Researcher: The target is the negative regulator of genetic competence, sporulation and motility from Lactonifactor, and the binder is a nanobody.
Target sequence: MKVEKINDSQFLWSLDKNDFVENQLKLQDFLLGTTKVQTLFQRALEMAEEDFQFQVEGYLLYCQLTEMSEEKVSFAITKKKQLAENQQLPENIIEPGQDLFLLYRFESLDDVIHASRILNGRVQVVNSLYQVDNQYYILADPDTDNEQQMNTCGIVWTEFAPLKAISRAQKAYMEEHHDCIIAEHAMETLAKL
Starting binder sequence: QVQLVESGGGLVQAGGSLRLSCAASGSISSLNSVGWYRQAPGKQRELVAVISSNGDTEYADSVEGRSTISSDNAKNTVYLQLSSLKPEDTAVYYCNAFQVINPPQLEFLFYWGQGTQVTVSS

Backbone model:
Amino acid sequence: MKVEKINDSQFLWSLDKNDFVENQLKLQDFLLGTTKVQTLFQRALEMAEEDFQFQVEGYLLYCQLTEMSEEKVSFAITKKKQLAENQQLPENIIEPGQDLFLLYRFESLDDVIHASRILNGRVQVVNSLYQVDNQYYILADPDTDNEQQMNTCGIVWTEFAPLKAISRAQKAYMEEHHDCIIAEHAMETLAKL
Amino acid sequence: QVQLVESGGGLVQAGGSLRLSCAASGSISSLNSVGWYRQAPGKQRELVAVISSNGDTEYADSVEGRSTISSDNAKNTVYLQLSSLKPEDTAVYYCNAFQVINPPQLEFLFYWGQGTQVTVSS
């Protein structure tokens, strides 16, 4: 795994496929906050302290997914001093508890269709297909009550498309300014030919 | 947000016992886990014990059989009982907590206390 300084209060934590295999990690470990994830995160903090003197004692650390692809999973780690009730996270960091939506960028419609065939239309997560220029996007509304399906969809989609987390405001912008080709049931619709 | 404050450290004779306390400013029932790490002079931080929100516990091999982690949700406090203390247990002990705040989007918080000194003399 790898740590990269962003600035004095932030670093990037990256895990590749080998890190997942070697540590027997599943996406469920991050969703559940298992000891495996906590142990790996502690090692990332030690690397950051050693490499660029990132001090953590007495701080709140906000960890946020920034990238998920076939090649890597990345998190931005933001350190805050003891947060007083009137202090907020940095403006460029999505606040805790804010709804996030998953945006998968496919290079071609053929890739979207291949993903839909693998899933065989058994996707209950709301997912919509957009075309922006020559790129195809699946926008997913995560379902916290269906972790198994989220894991299955995420594995399939990330084989074809890099993931980006977007805010509700960014989702609204996409809905307003770009053509929605298939609303809400894109994977199911495409699986039917 | 949750703030963690450690207490209960101090000087103790070998073979003695201490109870460390980690008091949270908010409800500990909202946390996925609360744990204790320690760092001896010139060494890396190491896990001591973790208690999860479902009551499951894990212990490092170095303290298994002589430590107990427990929680008191009414007092928003997690305790680490250490017994049969050895000079090797001399370290700064840090409380930390882990909270998953948005599971599908993989957002989480990690809280880290300031630490409490435990010194075990011969």
No design discussed here has been made or tested; the structures and the binding effects are all computed predictions. Residues are numbered sequentially along each chain. The first round changes CDR1 of the binder: S33D. What happens?

Modeller: Predicted affinity stays about the same, so the parent sequence is unchanged. S33 hydrogen-bonds to the target's Q38, on a helix, and D33 does too. Both side chains are small and polar, which probably explains why the swap matters so little. Small contact changes elsewhere, such as V100 of the binder losing L31 of the target, come with no clear effect.

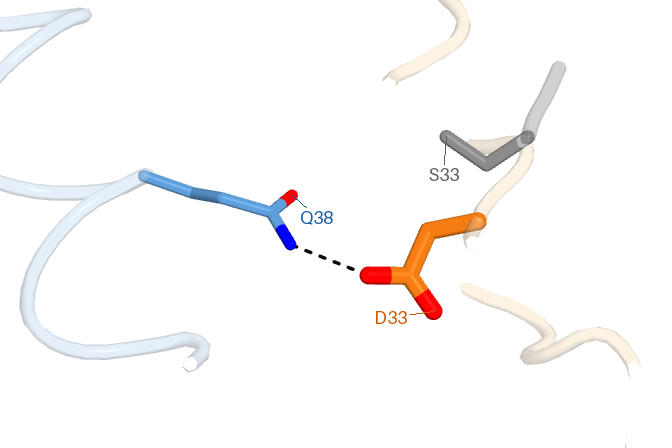
S33D in the binder, with the old side chain in gray, the new one in orange and target residue Q38 in blue. Throughout, dashed lines are the polar contacts of just the one model drawn; only those that persist from model to model count as bonds in the text.

Researcher: Next is CDR3, with L106S. What does L106 do, and what does serine do in its place?

Modeller: The calculation is neutral on this one, and L106 stays. The leucine lies against the target's L27, L31 and L65, a greasy patch. S106 is smaller and polar, and it touches only L65. A loss of hydrophobic contact would normally be expected to cost something, and the contacts don't explain why it doesn't here.

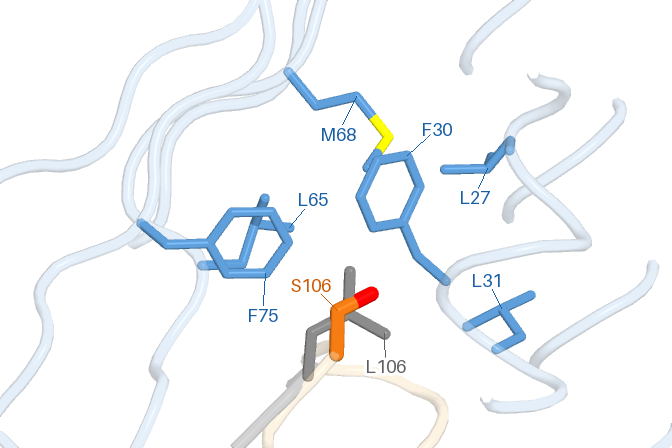
L106S in the binder, near target residues L27, F30, L31, L65, M68 and F75.

Researcher: Also in CDR3, F108Y adds one hydroxyl group to an aromatic ring. How does it fare?

Modeller: It is predicted to bind better, and Y108 is carried forward. F108 rests on the target's C63 and F75, and its backbone pairs with that of C63. Y108 keeps all of this, touches F30 as well, and its side chain hydrogen-bonds to the F30 backbone. The likely reason for the gain is that tyrosine keeps the aromatic ring and adds a polar group that finds a partner.

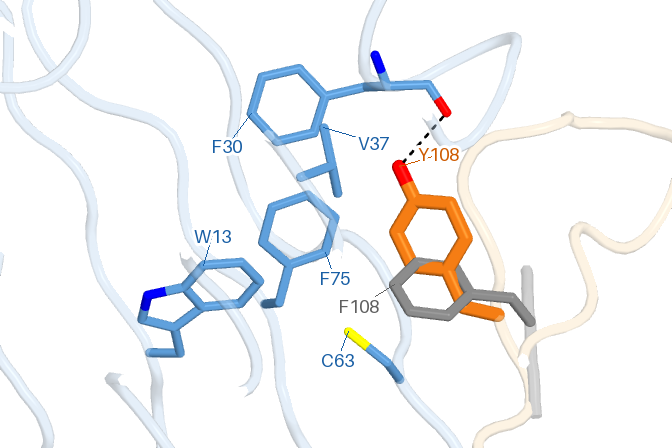
F108Y in the binder, near target residues W13, F30, V37, C63 and F75.

Researcher: With Y108 in the parent sequence, the next substitution is P103T, further back in CDR3. What changes?

Modeller: Little changes in the prediction: the two sequences rank about level, and P103 stays. P103 makes only slight contact with the target's L100. T103 touches L31 and hydrogen-bonds to N151, while the neighboring P104 gains contact with M150. The extra contacts bring no predicted gain, a reminder that counting contacts is not the same as estimating affinity.

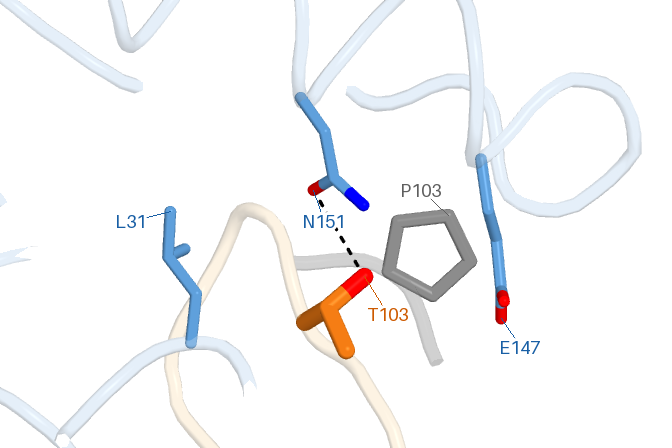
P103T in the binder, near target residues L31, E147 and N151.

Researcher: This round makes three CDR3 substitutions at once: P104H, L106K and F110W. What is the combined effect?

Modeller: The combination is disfavored by the calculation, and none of the three is kept. H104 reaches the target's A140, D141, P142 and M150, with hydrogen bonds to the backbone of A140 and D141. K106 still touches L31 and L65 and hydrogen-bonds to N151, but it no longer meets F30. W110 keeps F41 and its backbone pairing with L61, yet its side chain trades L61 for Q38. The whole pose also shifts. With three changes together, the loss can't be pinned on any one of them.

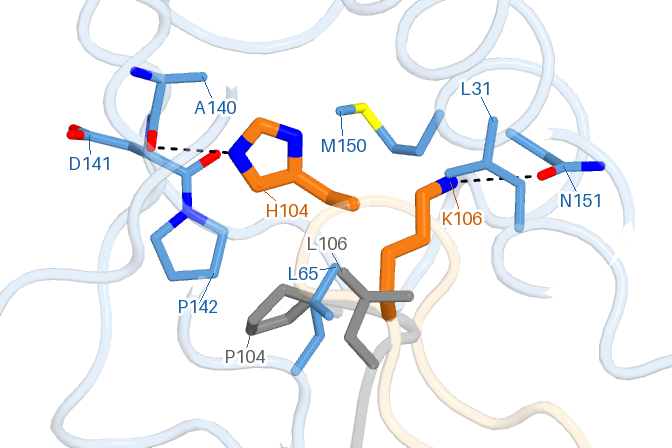
L106K and P104H in the binder, near target residues L31, L65, A140, D141, P142, M150 and N151.

Researcher: Position 110 again, now alone: F110V. Does a smaller side chain work there?

Modeller: Yes, predicted affinity increases, and V110 joins Y108 in the parent sequence. Phenylalanine and valine both touch the target's F41 and L61, and both keep the backbone pairing with L61. Valine is smaller but still hydrophobic, so it may simply suit the space better. The listed contacts barely differ, though, and the pose moves a little, so that is a tentative reading.

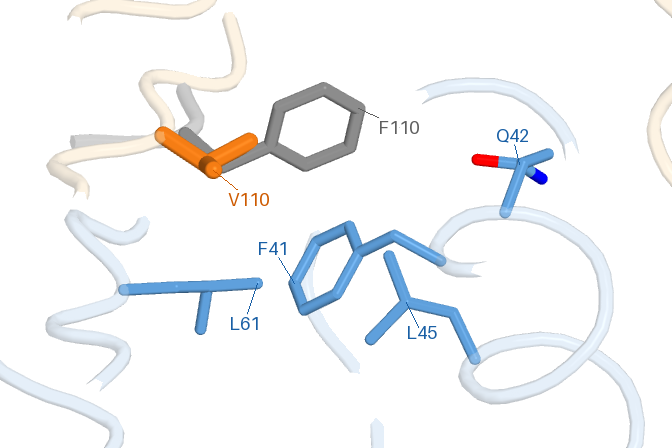
F110V in the binder, near target residues F41, Q42, L45 and L61.

Researcher: E107D keeps the negative charge in CDR3 and shortens the side chain by one carbon. What does the model say?

Modeller: It is predicted to bind far worse, and E107 stays. E107 hydrogen-bonds to the target's Y62 and lies against it. D107 keeps both interactions, and it adds contact with Q64 and a hydrogen bond to the L65 backbone. Meanwhile, the neighboring L106 loses its backbone pairing with L65 and its contact with F75. The shorter side chain may pull the loop out of register, but the contacts alone don't account for so large a drop.

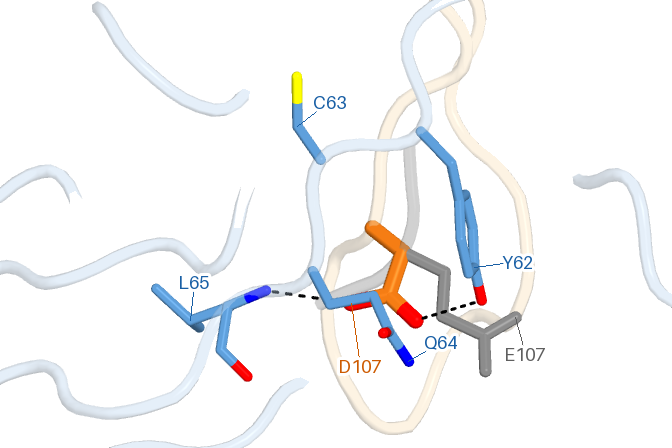
E107D in the binder, near target residues Y62, C63, Q64 and L65.

Researcher: Another triple: N32Y in CDR1, with F98H and Q105F in CDR3. What comes out?

Modeller: Predicted affinity decreases sharply, and all three are dropped. In the parent sequence, N32 and Q105 make only marginal contact with the target, while F98 rests on Q38. The model can't place this variant reliably, so its new contacts can't be read. Nor does this round show which substitution is responsible.

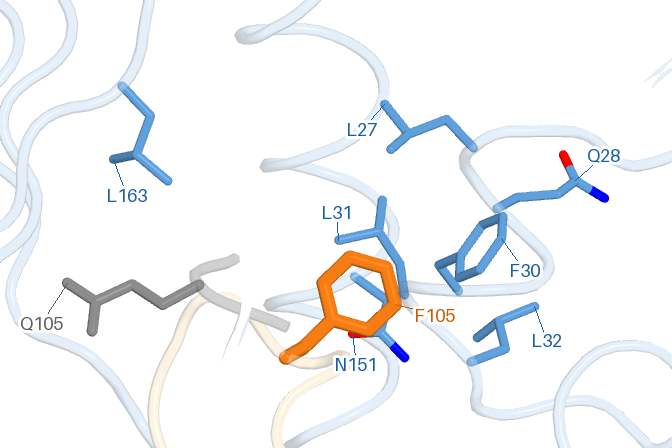
Q105F in the binder, near target residues L27, Q28, F30, L31, L32, N151 and L163.

Researcher: Then take position 98 by itself, with F98Q. What does glutamine do?

Modeller: The calculation strongly disfavors it, and F98 remains. The phenylalanine sits at the start of CDR3 against the target's Q38. Glutamine is polar and has no ring, and again no trustworthy placement emerges. Losing a large hydrophobic side chain is the probable cause.

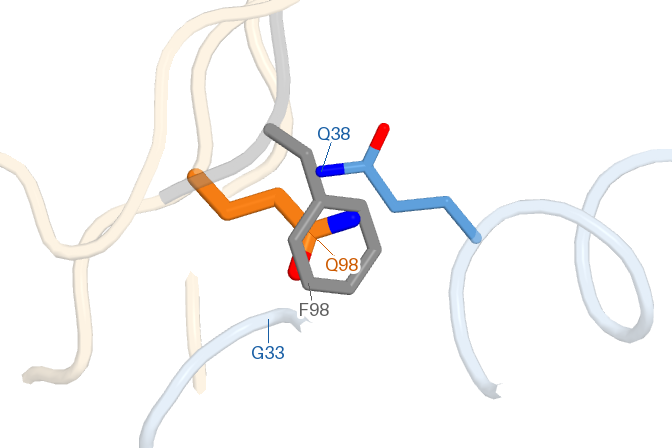
F98Q in the binder, near target residues G33 and Q38.

Researcher: What if the residue stays hydrophobic but loses the ring, as in F98L?

Modeller: That is also predicted to bind far worse, so F98 is retained. L98 still touches Q38 and adds the target's G33, but the pose shifts. The binder's W112 and G113 both lose their backbone pairing with G58, on a target loop. Since leucine is hydrophobic too, greasiness alone seems not to be enough at this position.

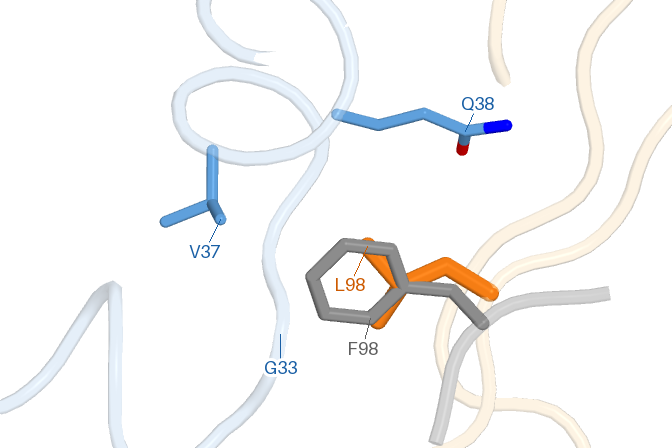
F98L in the binder, near target residues G33, V37 and Q38.

Researcher: Back to position 108, where Y108 is now the parent residue. What does Y108R do?

Modeller: Predicted affinity falls steeply, and Y108 stays. The tyrosine touches the target's V37, C63 and F75 and hydrogen-bonds to the F30 backbone. With arginine, the model finds no dependable pose. A positive charge is probably a poor match for such a largely hydrophobic pocket.

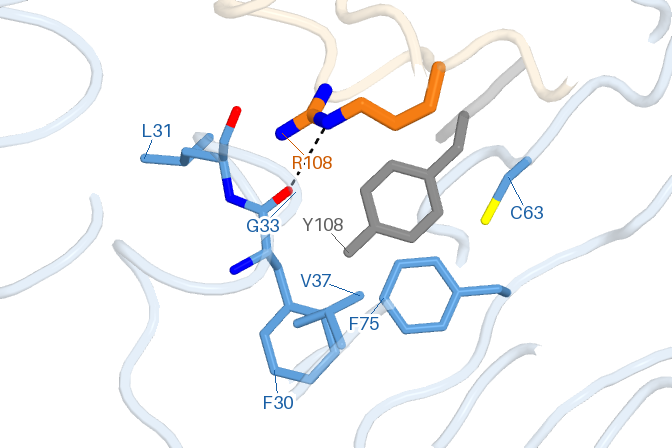
Y108R in the binder, near target residues F30, L31, G33, V37, C63 and F75.

Researcher: And F98Y, which keeps the ring and adds a hydroxyl?

Modeller: Even this is disfavored by a wide margin, and F98 is kept. Y98 still rests on Q38 and also touches the target's F41. However, the pose shifts, L106 loses its backbone pairing with L65, and Y108 loses V37. The added polar group is the only chemical difference, so it seems poorly tolerated here, though the contacts don't show exactly why.

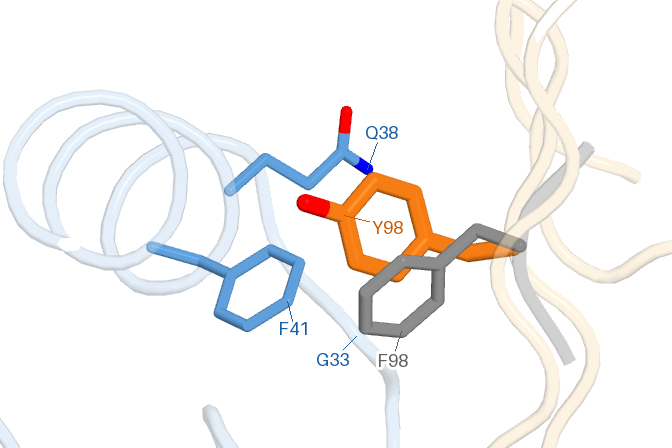
F98Y in the binder, near target residues G33, Q38 and F41.

Researcher: Three CDR3 substitutions together now: P104R, Q105R and L109V. How do they do?

Modeller: As a set, they are predicted to bind better, and all three enter the parent sequence. P104 and Q105 make little contact with the target. R104 forms a salt bridge with D141, hydrogen-bonds to the P142 backbone and pairs through its own backbone with L100. R105 forms a salt bridge with D99. V109 keeps the leucine's contacts with L60 and Y62. Positive charges facing acidic loops are a plausible source of the gain, but this round can't divide the credit.

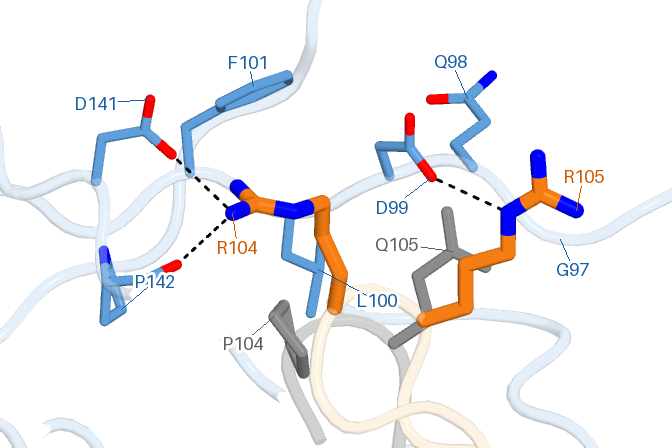
P104R and Q105R in the binder, near target residues G97, Q98, D99, L100, F101, D141 and P142.

Researcher: R104G tests one of those arginines alone. What is lost?

Modeller: Predicted affinity decreases, so R104 stays. G104 has no side chain and makes only slight contact with L102 and M150. The salt bridge with D141 goes, as do the hydrogen bond to the P142 backbone and the backbone pairing with L100. Losing the charged side chain is the likely cause, which suggests that R104 contributes to the previous gain.

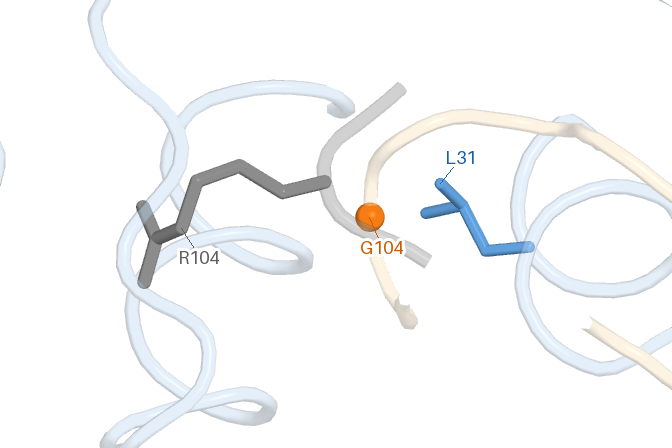
R104G in the binder, near target residue L31.

Researcher: Y111G removes a whole aromatic side chain near the end of CDR3. What is the effect?

Modeller: There is almost none in the prediction, and Y111 stays in the parent sequence. The tyrosine lies against the target's L60, while G111 only grazes Y59 and L60. E107 also loses its contacts with Y62, which might be expected to hurt, and the contacts don't explain why it doesn't. The Y111 side chain seems to add little.

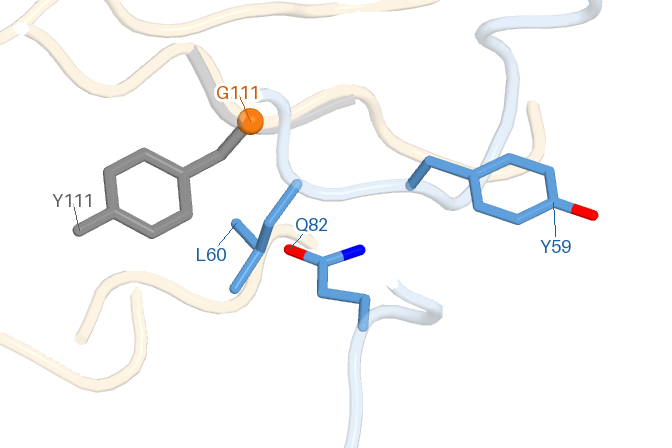
Y111G in the binder, near target residues Y59, L60 and Q82.

Researcher: Finally, Y108G removes the side chain at 108. What does the calculation give?

Modeller: It is predicted to bind far worse, and Y108 is retained. G108 keeps the backbone pairing with C63 but loses the side-chain contacts with C63 and F75 and the hydrogen bond to the F30 backbone. The backbone pairing alone is evidently not enough in the model; the aromatic side chain appears to matter.

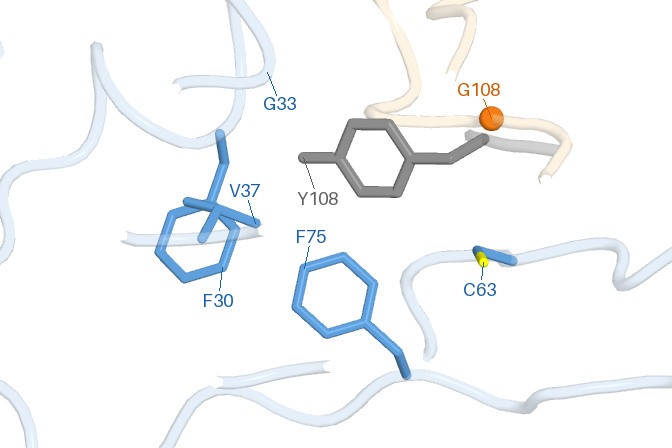
Y108G in the binder, near target residues F30, G33, V37, C63 and F75.

Researcher: Which sequence stands as the overall best?

Modeller: It is the parent sequence from the P104R, Q105R and L109V round, which also carries F108Y and F110V. It is predicted to bind far better than the starting binder.
Final binder sequence: QVQLVESGGGLVQAGGSLRLSCAASGSISSLNSVGWYRQAPGKQRELVAVISSNGDTEYADSVEGRSTISSDNAKNTVYLQLSSLKPEDTAVYYCNAFQVINPRRLEYVVYWGQGTQVTVSS

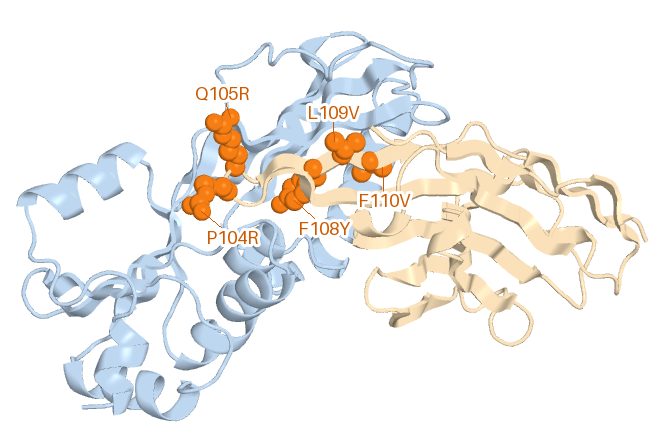
The whole final complex, with the target in pale blue, the binder in pale orange and the side chains that differ from the start as orange spheres.

Researcher: What does this target want from a binder, then?

Modeller: The predictions favor a CDR3 that is aromatic and hydrophobic where it meets the target's helix and strands, and positively charged where it meets the acidic loops.

Position 98 calls for phenylalanine. Glutamine, leucine and tyrosine each fail there alone, and histidine fails in company. Position 108 wants tyrosine: phenylalanine is predicted to be weaker, and arginine and glycine are far worse. At 110, valine is preferred to phenylalanine, while tryptophan was tried only within a losing set. At 107, keep glutamate, because even aspartate is strongly disfavored.

Arginine at 104 is supported by its own test against glycine. R105, facing D99, and V109 are reasonable choices, but their separate contributions are unknown.

Positions 33, 103, 106 and 111 look more forgiving, at least for the single substitutions tried. In the framework, R45 forms salt bridges with the target's E49 and E57, and W112 and G113 pair with G58. None of these three was varied, so keeping them is a cautious choice rather than a tested one.

Above all, the predictions advise against polar replacements at 98, against charge or loss of the ring at 108, and against assuming that a new contact means tighter binding.